# Binding dihydrofolate reductase with a minibinder

This site on dihydrofolate reductase poses a mixed chemical problem. Its helices and loops present acidic and basic side chains, hydrophobic groups and exposed backbone close together, and a 74-residue minibinder has to accommodate them all on one small surface.

Target sequence: METAGRPRISLVVAAADNGVIGRDGGMPWHLPADLAHFKKVTMGKPVVMGRRTHESIGRPLPGRLNLVLSRDSGYQPAGCRRVGSLDEAVSIAADTGANEVMVIGGGGVYRDALPVADRILLTRVHAEPEGDTWFPDPEPGDWREASRSERAADDRNPHALSFIELLRRR

Starting binder: KKKVEVFPELIKSDKNYVLYRLKIYVYDKDENGKLKLSEKYEGGLSNFPVTKEIAKDYLSLLDLTEEEYDIELF

Structure prediction before any mutation:
Amino acid sequence: METAGRPRISLVVAAADNGVIGRDGGMPWHLPADLAHFKKVTMGKPVVMGRRTHESIGRPLPGRLNLVLSRDSGYQPAGCRRVGSLDEAVSIAADTGANEVMVIGGGGVYRDALPVADRILLTRVHAEPEGDTWFPDPEPGDWREASRSERAADDRNPHALSFIELLRRR
Amino acid sequence: KKKVEVFPELIKSDKNYVLYRLKIYVYDKDENGKLKLSEKYEGGLSNFPVTKEIAKDYLSLLDLTEEEYDIELF
């Protein structure tokens, strides 16, 4: 009888000034402020990630439905749900009553999700590290900056950060 | 109350580059005060030599706060 609306698709990503998001499956920075932001914006929501990202984290993220993209139908990550596509992940999220799905990487998953995403929660890390995985710059014609806050570097966070909310233009 | 042991494992090393993976053992105390292994996992890839601060930040991502454990880094 009742049709649920489609969950909003949001990307959560920390990218350096040169676009780097990773190196060898790890992040080329250590920034507790970004980790706290990540936890805050994802807690209680379905998260979608690639298999390599799940394996880099090492266990399901607590308090969140973990959806892991993999073509391998035999892949059964403990405490997670394997999905074969982003569409499947969104459908499962909708069935749980979620209003939002958070895409958390890695590079391939971001690339596949970006064309259909409604929102990007971008942390700009003000550094230019070496890396092997990148986040493509959002096209300004397609994305509007809805909010921004700045955080200076400090003893625990060696790089300054910009927390930027981008919404897809209609 | 919990005891957490963290064993960084060097996965890759180059002249100015390292990659570590954390092996993590979580122990709870039973009613007699004895530590019993409750959880064990691997993850938290780091492009930096692992310090207690890095390990604690990873544990925080996994929803363990500093007040919940004593940590030993090996």

All structures and binding effects described here are computed, and none has been measured. Each step ranks a variant of the binder against the baseline, the best design so far, and a substitution is carried forward only if its variant ranks higher.

## The helix end and the third strand

Q: Is binding preserved when binder Leu62 is changed to Asp?

A: No, it is predicted to be reduced. Leu62, at the end of the binder's helix, rests against target Arg59. With Asp, the binder cannot be placed reliably on the target. A charge opposite to arginine's might look attractive, but the position probably needs nonpolar contact with that side chain.

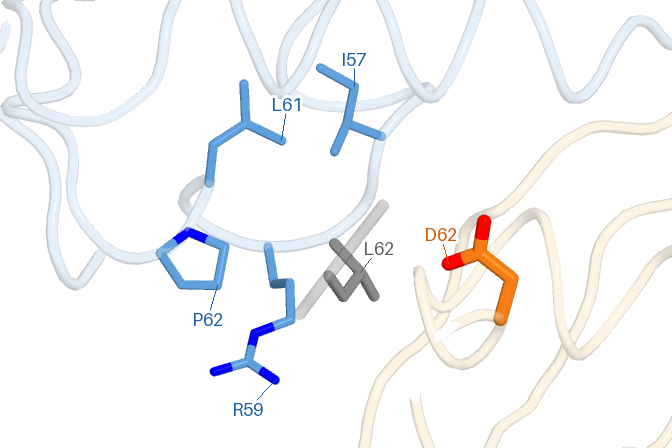
Leu62 to Asp, overlaid on the baseline pose, with the old side chain gray, the new one orange and target Ile57, Arg59, Leu61 and Pro62 blue. The close-ups each come from a single predicted structure, whose polar contacts are dashed; the text follows the consensus of the predictions, so the two can differ.

Q: Does Ser46 to Phe weaken or strengthen binding?

A: It strengthens predicted binding greatly, and this variant becomes the baseline. Neither side chain at this third-strand position keeps a steady hold on the target, so direct contact does not explain the gain. Nearby, binder Asn47 now meets target Met27 and binder Phe48 meets target His30, suggesting that Phe46 helps position the adjoining loop.

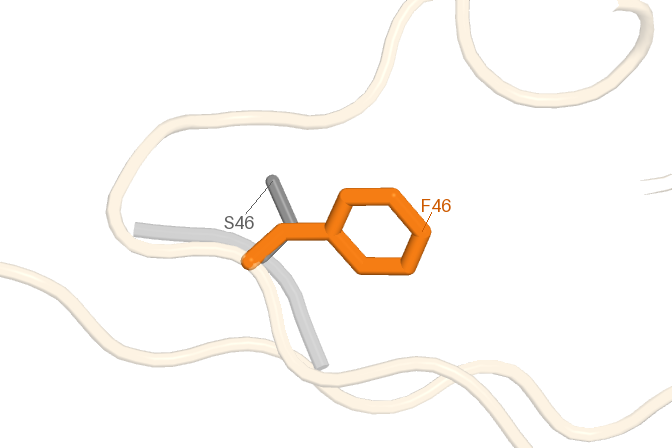
Ser46 to Phe, with no target residue near enough to be drawn.

Q: Is Asp63 to His harmful or helpful?

A: Very harmful, by prediction. Just past the helix, Asp63 forms a salt bridge with target Lys39 and lies against target Pro62. His keeps neither contact, and the binder settles into a different pose. The charge pair may anchor this end of the interface.

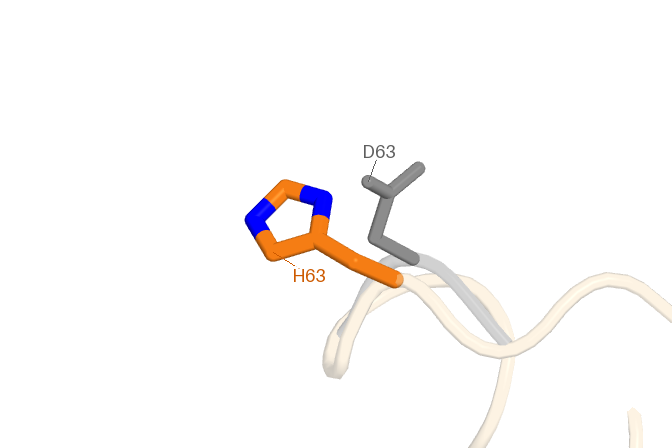
Asp63 to His, with the old binder overlaid on the new pose and no target residue close enough to show.

## The sheet and the helix face

Q: Does binding survive changing Tyr17 to Glu?

A: It is predicted to fall sharply. On the second strand, Tyr17 lies against target Arg23 and Asp24 and hydrogen-bonds to the latter. Glu gains a salt bridge with target Arg23 but brings negative charge close to target Asp24 and Glu130. Surrounding contacts rearrange, and binder Lys12 loses its salt bridge. Repulsion probably outweighs the new pairings.

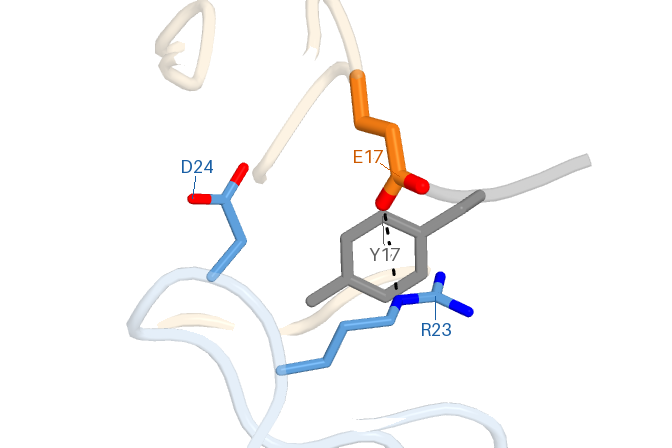
Tyr17 to Glu beside target Arg23 and Asp24, with the old binder overlaid on the new pose.

Q: Do Tyr58 to Phe and Leu61 to Asp together weaken or strengthen binding?

A: They weaken it greatly in the model. In the baseline helix, Tyr58 hydrogen-bonds to the backbone of target Ile57, and Leu61 touches target Phe38. The variant has no dependable pose. Burying a charge beside an aromatic ring is a plausible cause, though this step alone cannot separate the two substitutions.

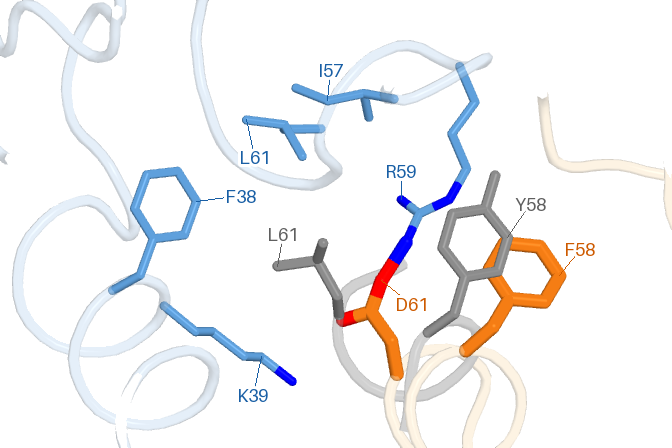
Binder Tyr58 to Phe and Leu61 to Asp, near target Phe38, Lys39, Ile57, Arg59 and Leu61.

Q: Does Arg21 to Gln hurt or help?

A: Neither, the prediction suggests, and Arg21 stays. Neither residue makes a lasting target contact from this second-strand position, so its charge appears to matter little.

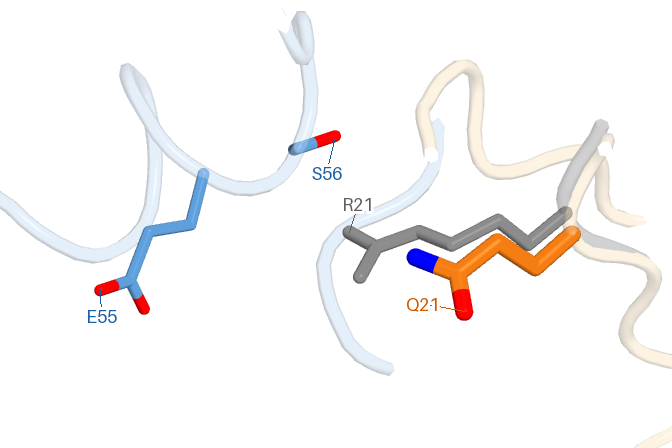
Arg21 to Gln, with target Glu55 and Ser56.

Q: Is binding maintained in the Gly43 to Tyr variant?

A: No, modelled binding drops. Gly43, on the third strand, only grazes target Ser56, Ile57 and Gly58. Tyr leans on target Ile57, and new backbone hydrogen bonds form nearby. However, binder Leu45 loses contact with target Ser56, and binder Tyr58 loses its hydrogen bond. The added bulk may shift a closely fitted strand.

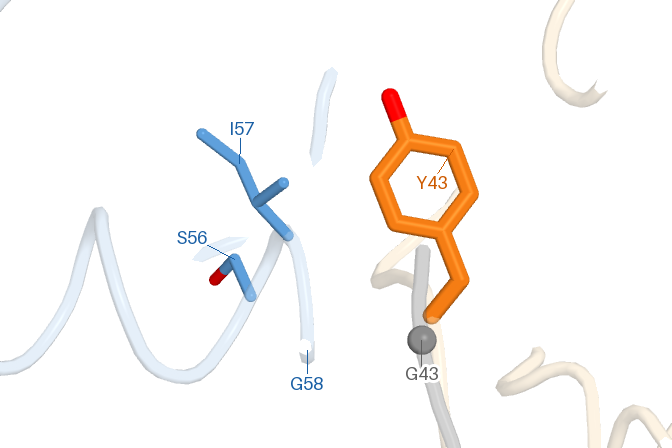
Gly43 to Tyr alongside target Ser56, Ile57 and Gly58.

Q: Is binding weaker or stronger with binder Leu61 changed to Tyr?

A: Much weaker, as computed. Leu touches target Phe38, while Tyr also reaches target Leu35 and Leu61. Elsewhere, binder Asp63 gains a salt bridge with target Arg64, and binder Leu19 parts from target Asp24. The contacts do not readily explain so large a loss, but a big ring with a polar tip may fit this hydrophobic patch poorly.

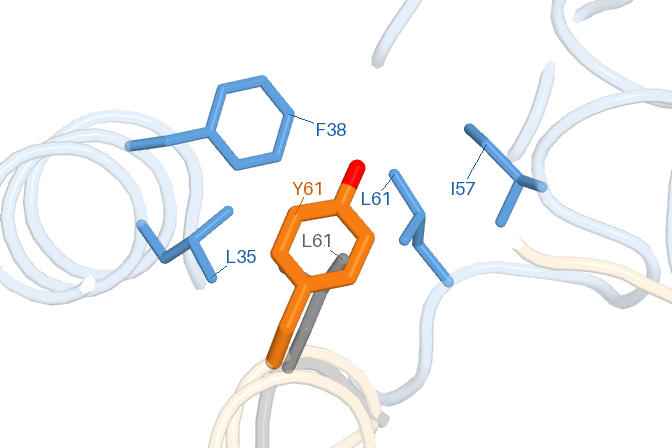
Binder Leu61 to Tyr among target Leu35, Phe38, Ile57 and Leu61.

## Along the target's Asp24 loop

Q: Is Asn47 to Gln harmful or helpful?

A: Neither, according to the model, so Asn47 remains. Both versions of this loop residue hydrogen-bond to the backbone of target Arg23 and touch target Pro28. The longer Gln trades packing against target Met27 for packing against target Arg23, apparently an even exchange.

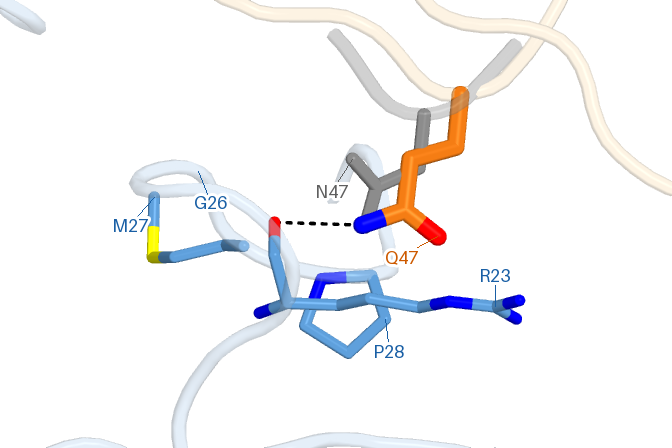
Asn47 to Gln with target Arg23, Gly26, Met27 and Pro28.

Q: Is binding preserved with Lys12 changed to Asp?

A: No, it is expected to decline. Lys12, on the first strand, forms a salt bridge with target Asp24. The substitution puts two negative charges together, and binder Leu19 also loses touch with that aspartate. As at position 17, repulsion is the likely cause.

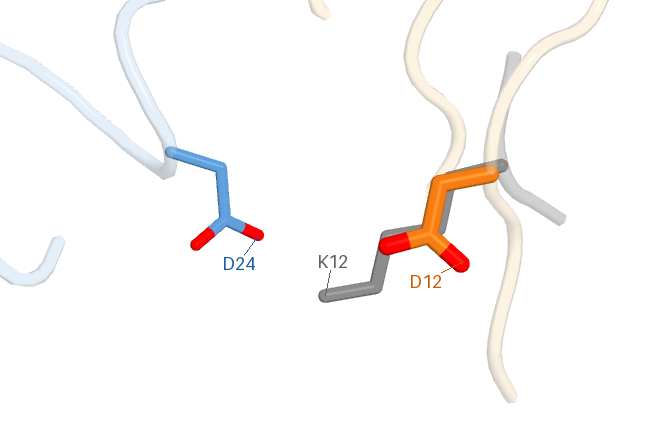
Lys12 to Asp next to target Asp24.

## The helix beside target Ile57 and Arg59

Q: Does Leu62 to Pro weaken or strengthen binding?

A: It weakens predicted binding severely. Leu62 lies against target Arg59, whereas the Pro variant yields no trustworthy pose. Proline lacks a backbone amide hydrogen and restricts the chain, so it may distort the helix end as well as remove leucine's packing.

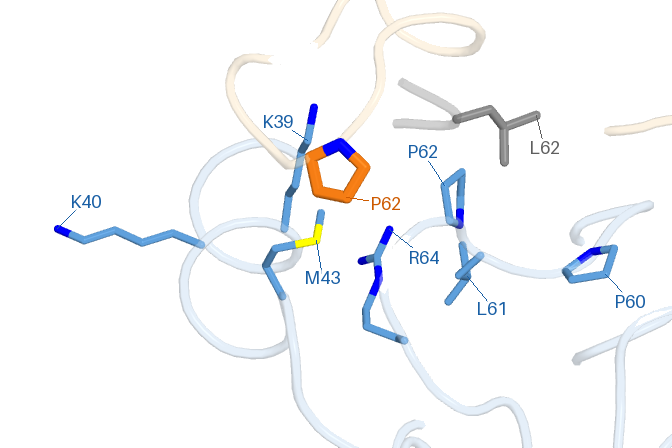
Leu62 to Pro, overlaid on the baseline pose, near target residues including Lys39, Met43, Pro60, Leu61 and Pro62.

Q: Is Tyr58 to Phe, on its own, harmful or helpful?

A: Helpful, by prediction, and it joins the baseline. Removing the hydroxyl gives up the hydrogen bond to the backbone of target Ile57, and the ring now packs against that residue. Binder Tyr41 gains contact with target Gly58, while the binder's Leu62 backbone and Leu64 engage target Arg59. A nonpolar ring seems to let the region settle closer. This also points to Leu61 to Asp as the source of the earlier pair's loss.

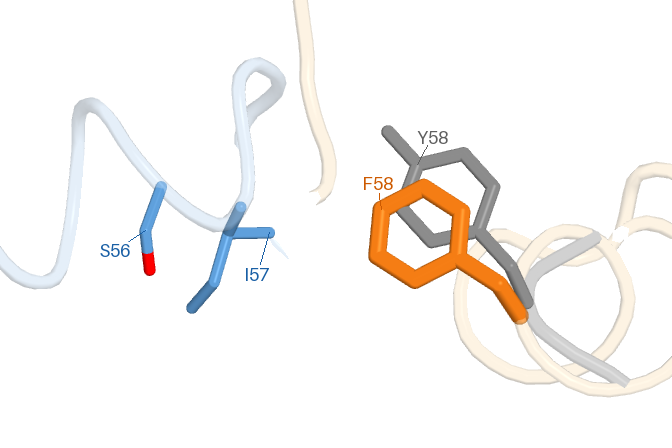
Tyr58 to Phe beside target Ser56 and Ile57.

## The flanks of the interface

Q: Does binding hold up with both Tyr17 to Ser and Tyr41 to Phe?

A: It holds and improves in the model, and both substitutions enter the baseline. Ser17 gives up the ring's packing against target Arg23 and Asp24 but still hydrogen-bonds to the aspartate. Phe41, on the third strand, touches target Gly58 and Arg59 just as Tyr did. These contacts leave the gain unexplained, and neither substitution can be credited alone.

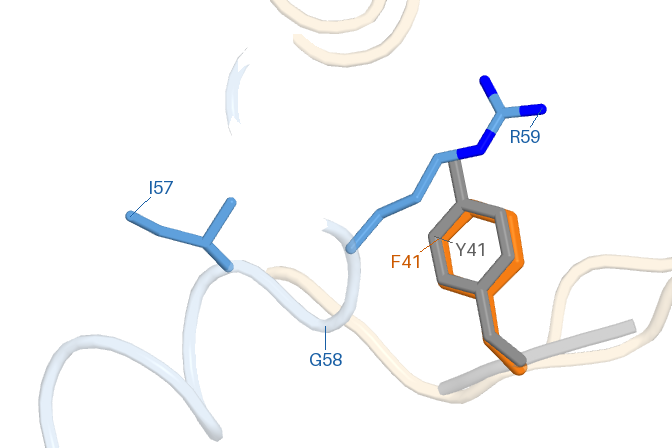
Tyr41 to Phe with target Ile57, Gly58 and Arg59.

Q: Does Phe48 to Leu make binding weaker or stronger?

A: Neither; predicted binding is about level, and Phe48 is kept. In this loop, Phe contacts target Trp29 and His30, while Leu reaches only the tryptophan. A smaller hydrophobic side chain appears sufficient.

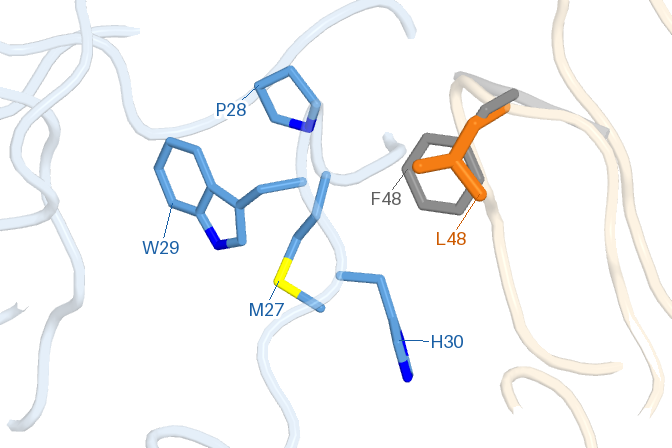
Phe48 to Leu near target Met27, Pro28, Trp29 and His30.

Q: Are Leu19 to Tyr and Asp63 to Ile, taken together, harmful or helpful?

A: Very harmful, the computation indicates. Tyr19, on the second strand, keeps leucine's contact with target Asp24 and adds a hydrogen bond, but binder Lys12 loses its salt bridge there. Ile63 touches target Lys39, Met43 and Pro62 but cannot pair with the lysine's charge. Losing those salt bridges is a likely cause, consistent with the His63 result, though each substitution's share is unknown.

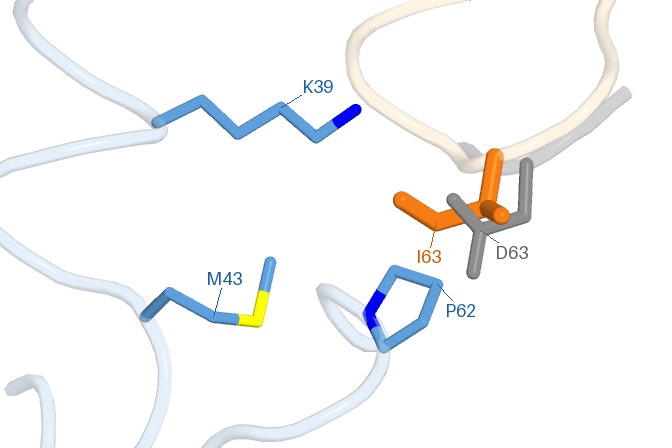
Asp63 to Ile with target Lys39, Met43 and Pro62.

Q: Is binding retained in the Glu39 to Val variant?

A: No, it is predicted to be greatly reduced. Glu39, on the third strand, forms a salt bridge with target Arg59, which Val scarcely reaches. Other losses include the backbone hydrogen bond between binder Gly44 and target Ser56, and the contact between binder Leu61 and target Leu61. The charge pair may hold the strand in place.

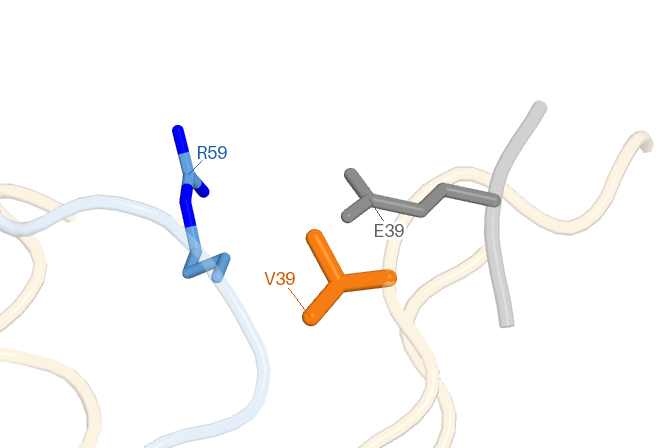
Glu39 to Val beside target Arg59.

## The whole interface

The best design carries Tyr17 to Ser, Tyr41 to Phe, Ser46 to Phe and Tyr58 to Phe. It is predicted to bind far better than the start, and its interface is modelled with confidence.

Final binder: KKKVEVFPELIKSDKNSVLYRLKIYVYDKDENGKLKLSEKFEGGLFNFPVTKEIAKDFLSLLDLTEEEYDIELF

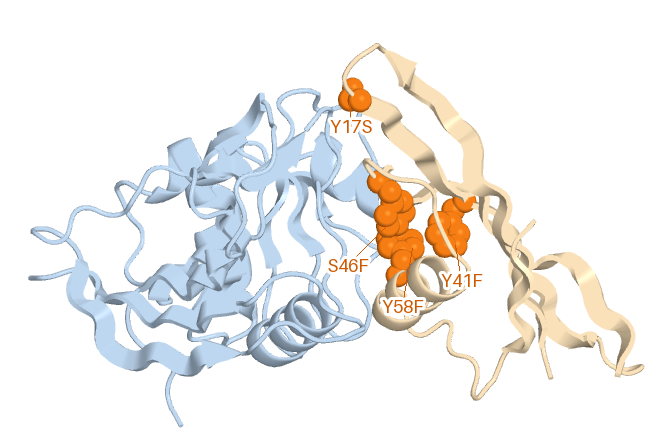
The final complex, with the target pale blue, the binder pale orange and the side chains that differ from the start shown as orange spheres.

The predictions favor a binder with complementary charges at three positions: Lys12 facing target Asp24, Glu39 facing target Arg59, and Asp63 facing target Lys39. On the helix they favor well-fitted nonpolar side chains, with Phe58 against target Ile57, Leu61 against target Phe38 and Leu61, and Leu62 against target Arg59.

On the binder's sheet, they favor Phe at 46, probably for an indirect reason, and Gly over Tyr at 43, where the strand runs close to the target's backbone. A neutral hydrogen-bonding Ser at 17 does well in combination with Phe at 41. Binder positions 21, 47 and 48 tolerate the substitutions tried.

The predictions argue against acidic side chains near target Asp24, Asp or Tyr at binder position 61, Asp or Pro at 62, and giving up the salt bridges made by Lys12, Glu39 and Asp63, even when the replacement touches more of the target.